The target was the molybdopterin synthase sulfur carrier subunit from Actinomycetota.

Target sequence: MATVRLFAAARDAAGTGRDELPGDTVGDVLSAARERYGPAFEAVLGTCKIWVNGEPAGPTDSIGTADELAVLPPVSGG

Starting minibinder sequence: SREAEIRAAADLAIGLIRFGALKNREEIEDLVRVVERGLDRAARRFPRAVRRMRRRLRRVARTHRRRLQ

Structure prediction before any mutation:
Amino acid sequence: MATVRLFAAARDAAGTGRDELPGDTVGDVLSAARERYGPAFEAVLGTCKIWVNGEPAGPTDSIGTADELAVLPPVSGG
Amino acid sequence: SREAEIRAAADLAIGLIRFGALKNREEIEDLVRVVERGLDRAARRFPRAVRRMRRRLRRVARTHRRRLQ
Repeated sequence: MATVRLFAAARDAAGTGRDELPGDTVGDVLSAARERYGPAFEAVLGTCKIWVNGEPAGPTDSIGTADELAVLPPVSGG
Repeated sequence: SREAEIRAAADLAIGLIRFGALKNREEIEDLVRVVERGLDRAARRFPRAVRRMRRRLRRVARTHRRRLQ
């Protein structure tokens, strides 16, 4: 289980700002997020930057129980 | 570059705070903490950039936290 933090539009789409999700990689955790939160969240996720422990991360990066994945949507222009 | 990434992360967070995308003080504080974890990791290699971005991030967060109470 990895800790996931969701902000702004991602928080709104998920219905929560924090969750625990399974997965051994960033990609696995994001797949679990898509399954849990549904298609509206999936659409928002496609616009988001993904950070692990405050650093940019890619889908094959390993993630463990001490790690924190953040979902950061772009600034909405309006 | 790593310095450009640091700046981009801080700019994204500042934008989210300034444009009212965050609901409450806790969400602002959580975002600041996430960004500062990355800044702390970069501080040894890019101390001036990190110091500048931390100052700017904290100033914006302080200003906008007051407006959400």

All structures and binding changes were computed rather than measured, and reflect how a predictive model rated each variant's interface.

## Mutant 1

Within the binder, Ala9→Met/Ala21→Met increased the predicted affinity for the target. In helix 1, Met9 kept the alanine's contact with target Trp51 and also reached Pro56. In the loop, Ala21 had only grazed target Ala8, whereas Met21 lay against target Ser76. The longer side chains probably covered more surface, outweighing a lost contact between binder Leu12 and target Leu72. This mutant became the current lead.

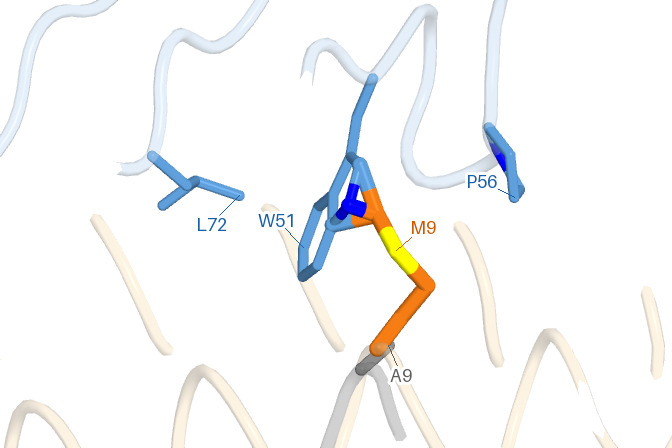
Ala9→Met, with the old side chain in gray, the new one in orange, and target Trp51, Pro56 and Leu72 in blue. Here and below, any dashes link polar atoms that lie close in one sampled model; some don't hold up in repeat predictions, and the text doesn't count them.

## Mutant 2

Predicted binding under Glu27→Tyr/Arg37→Ala was severely impaired. In helix 2, Glu27 had rested against target Phe7 and Arg11 and hydrogen-bonded to the Ala8 backbone. Binder Arg37 had formed a salt bridge with target Glu68 and hydrogen bonds with Asn53 and the Ala66 backbone. The mutant could not be placed reliably on the target, perhaps for want of these charged anchors, and was discarded.

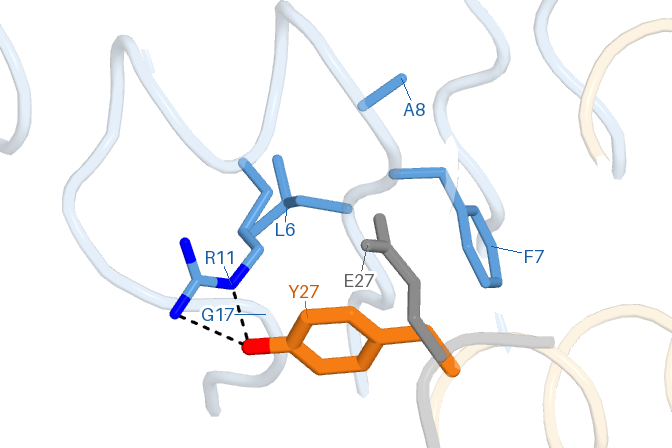
Glu27→Tyr, with target residues including Phe7, Ala8 and Arg11.

## Mutant 3

Grafting Ile6→Leu/Met21→Gln onto the current lead improved its modelled grip on the target. Position 6, in helix 1, made no lasting contact before or after. In the loop, Met21 had simply leaned on target Ser76, but Gln21 also met Val75 and hydrogen-bonded to both the backbone and side chain of Ser76. An amide suits these polar groups and was the likelier source of the gain, although it was not tested alone. Both mutations were carried forward.

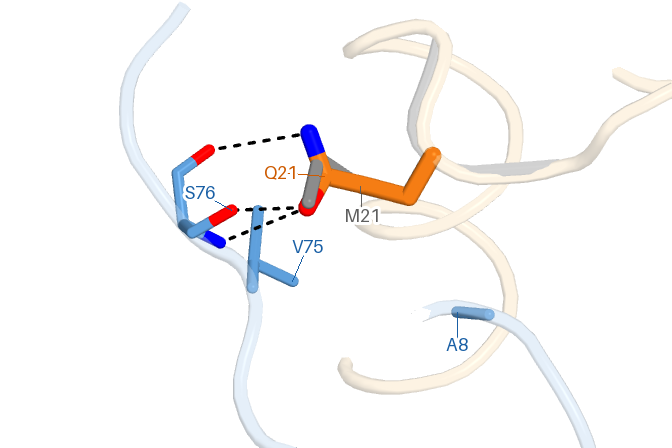
Met21→Gln, with target Ala8, Val75 and Ser76.

## Mutant 4

The Met9→Leu/Gly38→His change decreased the binder's predicted affinity. Met9 had spanned target Trp51, Gly54, Glu55 and Pro56, of which the shorter, branched leucine retained only Trp51. In helix 2, Gly38 had skimmed target Asn53 and Gly54, while His38 contacted Trp51 through Gly54 and hydrogen-bonded to the Gly54 backbone. However, binder Val34 lost its packing with target Trp51, as did binder Arg37 with target Asn53, so the histidine may have displaced useful contacts. Neither mutation was kept.

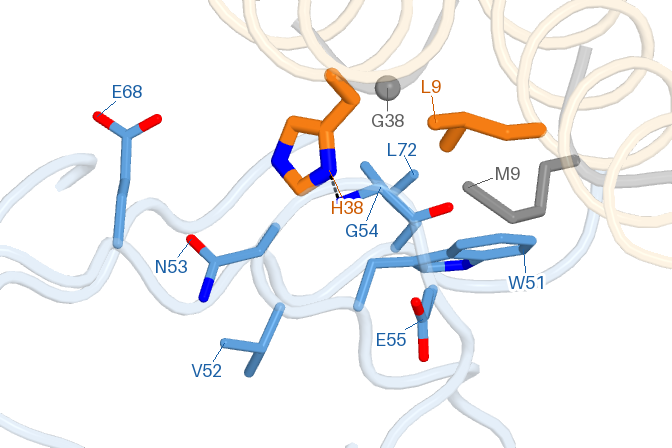
Met9→Leu/Gly38→His, with target residues including Trp51, Val52, Asn53 and Gly54.

## Mutant 5

With Leu22→Tyr/Arg41→Val, computed binding was much weaker. Loop residue 22 exchanged its contact with target Ala8 for one with Arg11. In helix 2, Arg41 had touched target Asn53 and formed a salt bridge with Glu55, whereas the uncharged valine merely rested against Glu55. Binder Gln21 also lost its hydrogen bond to the target Ser76 backbone. Either polar loss may have contributed, and the current lead stood.

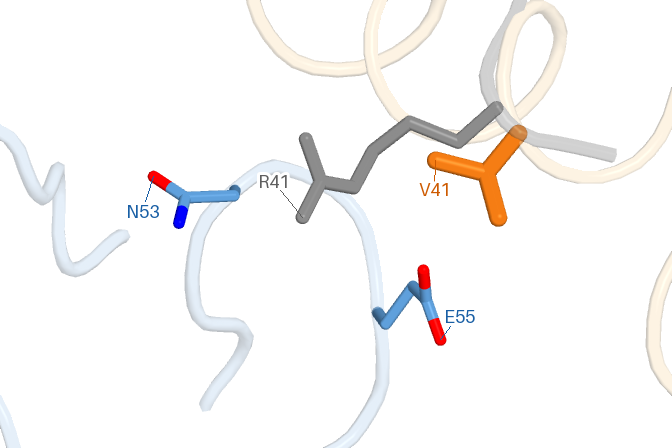
Arg41→Val, with target Asn53 and Glu55.

## Mutant 6

Introducing Met9→Ala/Gln21→Ala into the current lead greatly loosened its predicted grip. Both mutations restored starting residues. Ala9 still met target Trp51 but fell short of Gly54, Glu55 and Pro56. Ala21 gave up target Val75 and the hydrogen bonds to Ser76, and only brushed Ala8. The result supported the joint value of the longer side chains without separating their contributions, and both were retained.

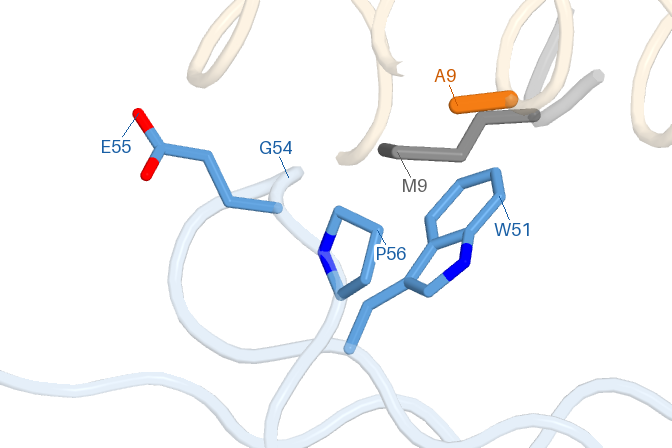
Met9→Ala, with target Trp51, Gly54, Glu55 and Pro56.

## Mutant 7

Within the binder, Glu5→Gln/Glu27→Arg lowered the expected affinity. Residue 5, in helix 1, scarcely reached target Pro56 in either form. Arg27 lost the glutamate's contact with target Phe7 and its hydrogen bond to the Ala8 backbone, and set a positive charge against target Arg11. Repulsion and the missing hydrogen-bond acceptor were plausible causes. The mutant was set aside.

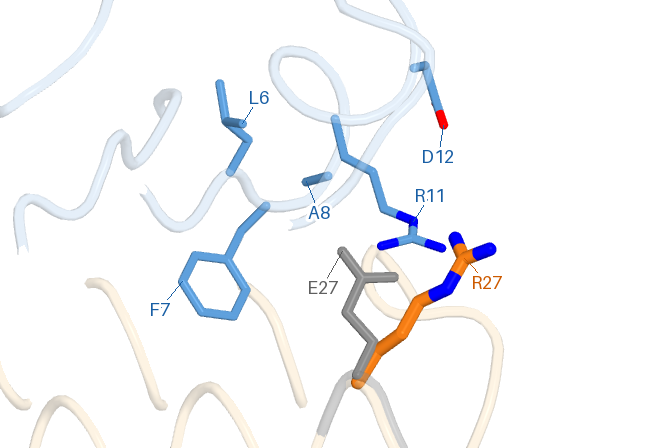
Glu27→Arg, with target residues including Phe7, Ala8 and Arg11.

## Mutant 8

Modelled binding under Glu27→Val/Asp30→Tyr was strongly impaired. Both acidic residues of helix 2 had lain against target Phe7, with binder Glu27 also engaging target Ala8 and Arg11, and binder Asp30 forming a salt bridge with target Arg5. No dependable binding arrangement emerged for the mutant, so its contacts were unknown. Removing the negative charges facing this basic patch was a likely cause, and the current lead was unchanged.

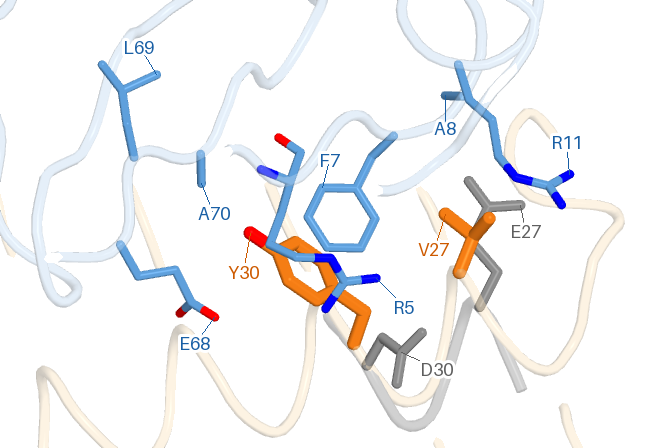
Glu27→Val/Asp30→Tyr laid onto the earlier design's pose, with target residues including Arg5, Phe7, Ala8 and Arg11.

## Mutant 9

Adding Leu12→Phe/Val34→Glu to the current lead sharply weakened its computed hold on the target. In helix 1, Phe12 kept the leucine's contacts with target Lys49 and Pro74 and added Trp51, Leu72 and Val75. In helix 2, Val34 had sat against target Phe7 and Trp51. Glu34 left both rings, touched target Ala70 and hydrogen-bonded to the Gly54 backbone, but lay near the like-charged Glu68. A carboxylate at this hydrophobic site probably carried a cost, though crowding by phenylalanine could not be excluded. Both mutations were dropped.

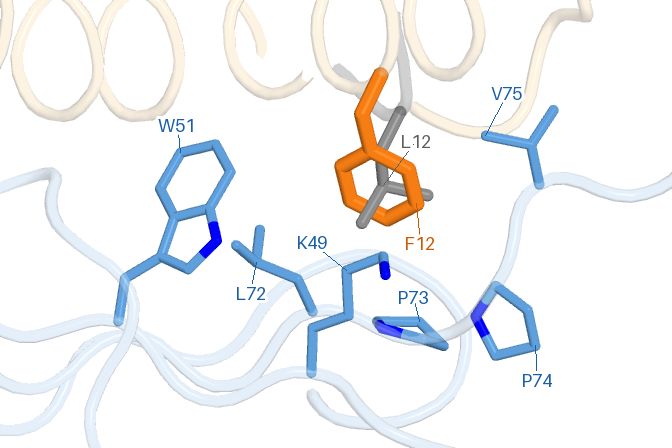
Leu12→Phe, with target residues including Lys49, Trp51, Leu72, Pro74 and Val75.

## Mutant 10

Under Gln21→Pro/Arg62→Asp, predicted binding was reduced. Proline, which has no side-chain amide, lost the hydrogen bonds to target Ser76 and the contact with Val75, and only grazed Ala8. It may also have constrained the loop. Position 62, in helix 3, had no persistent target contact with either residue, making the loop mutation the more direct explanation. The current lead was retained.

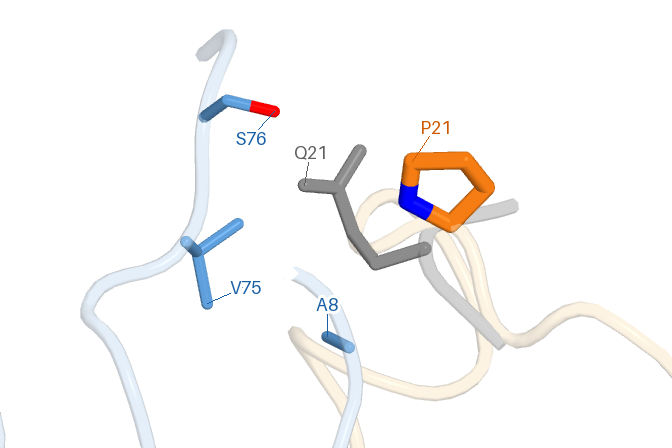
Gln21→Pro, with target Ala8, Val75 and Ser76.

## Mutant 11

The Asn24→Ser/Arg65→Lys change raised the binder's predicted affinity. Neither position 24 in the loop nor position 65 in helix 3 engaged the target consistently, before or after, so the contacts did not explain the gain. This mutant became the current lead.

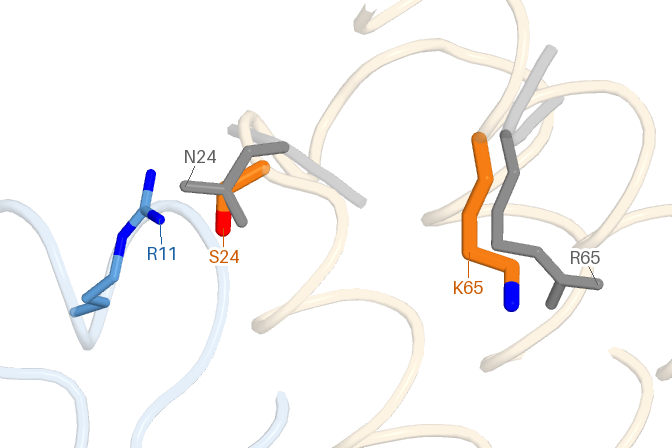
Asn24→Ser/Arg65→Lys, with target Arg11.

## Mutant 12

Grafting Glu5→Gln/Phe19→Ser onto the current lead left its modelled grip about the same. Gln5 lay against target Pro56 as the glutamate had, suggesting that this contact did not require a charge. Further along helix 1, Phe19 had rested on target Val75, which the small serine hardly reached. That packing appeared dispensable, but the mutations offered no advantage and were not adopted.

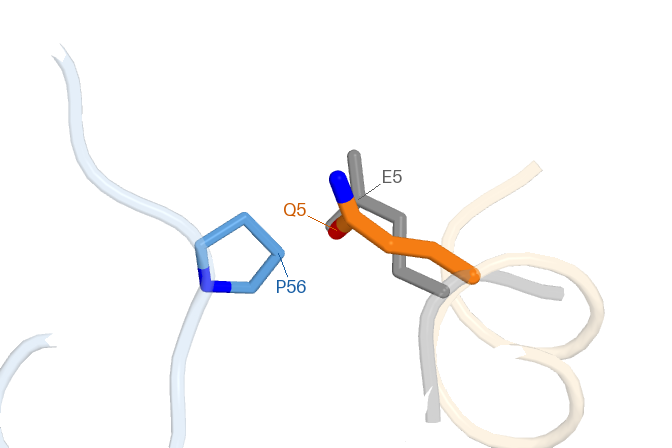
Glu5→Gln, with target Pro56.

## Mutant 13

Within the binder, Arg25→Pro/Val35→Met did not appreciably alter the computed affinity. Position 25, at the start of helix 2, made no stable target contact in either form. Met35 lay against target Trp51 just as valine had, suggesting room for either hydrophobic side chain. Binder Glu5 lost contact with target Pro56 at no evident cost. The current lead stayed in place.

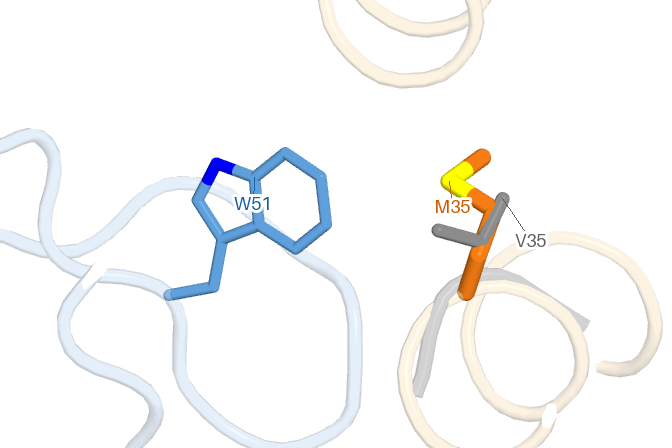
Val35→Met, with target Trp51.

## Mutant 14

Predicted binding under Phe19→Ser/Leu22→Val was essentially preserved. Serine again reduced the contact with target Val75 to a glancing one. In the loop, Leu22 had pressed on target Ala8, whereas the shorter valine only skimmed Phe7 and Ala8. Both original contacts therefore seemed to contribute little. Neither mutation was carried forward.

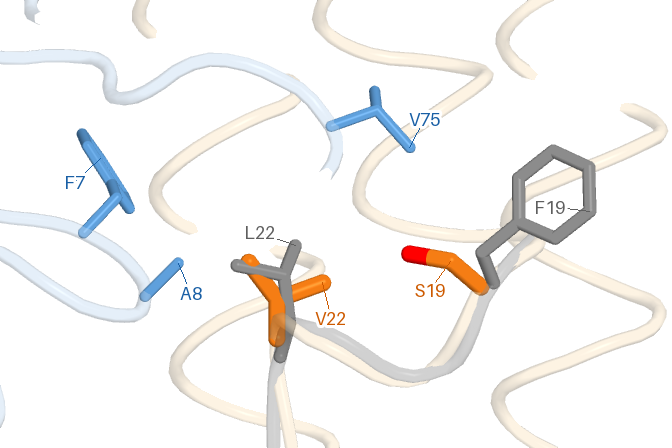
Phe19→Ser/Leu22→Val, with target Phe7, Ala8 and Val75.

## Mutant 15

Placing Glu5→Gln/Arg56→Glu on the current lead left its expected grip largely unchanged. Gln5 touched target Pro56 more lightly than glutamate had, and position 56, in helix 3, made no sustained contact with either charge. The repeated tolerance of Gln5 suggested that Glu27→Arg had caused the decline in mutant 7. The current lead was kept.

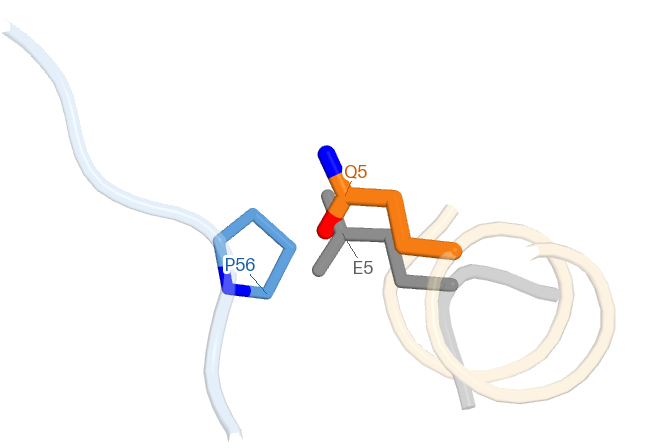
Glu5→Gln, with target Pro56.

## Mutant 16

The Asp30→Tyr/Arg41→Tyr change greatly decreased the binder's predicted affinity. Tyr30 still lay against target Arg5 and Phe7 and gained a hydrogen bond to Glu68, but lost the salt bridge to Arg5. Tyr41 touched target Glu55 without the arginine's salt bridge or its hydrogen bond to the Asn53 backbone. Among other shifts, binder Val34 parted from target Phe7. Aromatic packing apparently could not replace the charge pairs along helix 2, although neither mutation was tested alone. The mutant was rejected.

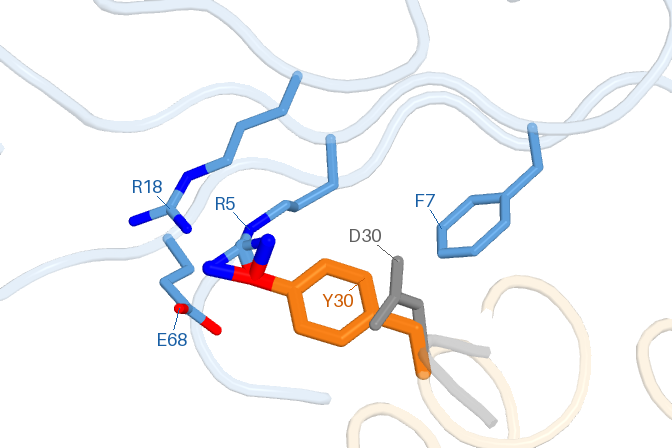
Asp30→Tyr, with target Arg5, Phe7, Arg18 and Glu68.

## Final design

The best design was mutant 11, which carried Ile6→Leu/Ala9→Met/Ala21→Gln/Asn24→Ser/Arg65→Lys relative to the start. It was predicted to bind far better than the starting design, and its interface was modelled with confidence.

Final sequence: SREAELRAMADLAIGLIRFGQLKSREEIEDLVRVVERGLDRAARRFPRAVRRMRRRLRRVARTHKRRLQ

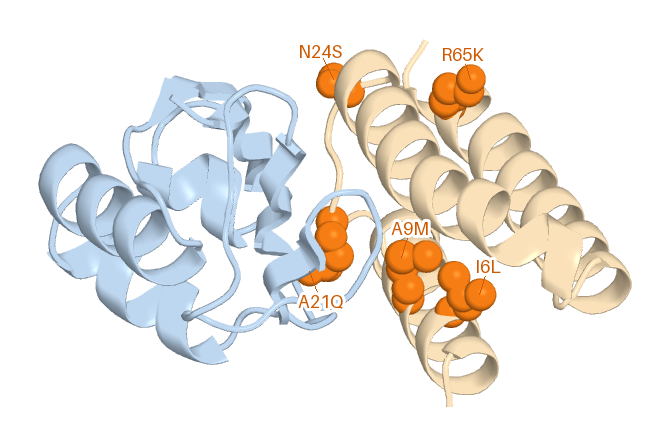
The final complex, with the target in pale blue, the binder in pale orange, and side chains that differ from the start as orange spheres.

## What the target favored

The predictions favored a binder whose helix 2 matched the target's charges: Glu27 and Asp30 opposite target Arg11 and Arg5, and Arg37 and Arg41 at target Asn53, with Arg41 also pairing with target Glu55. Between these groups, hydrophobic binder residues Leu31, Val34 and Val35 covered target Phe7 and Trp51. From helix 1, Leu12 and Leu16 covered target Leu72, Pro74 and Val75. The models also favored a long, flexible methionine at binder position 9 against target Trp51, and a glutamine at position 21 hydrogen-bonding to target Ser76. Binder positions 5, 19 and 35 tolerated the substitutions tried, as position 22 tolerated valine.

Because mutations came in pairs, these individual preferences remained inferences. The predictions disfavored neutralizing or reversing the interface charges of helix 2, placing an acid at position 34, and shortening residues 9 or 21. Mutants with a new ring at position 12 or 38 also fared worse despite added contacts, so the predictions favored extra bulk only where the charge pairs and the packing around target Phe7 and Trp51 survived.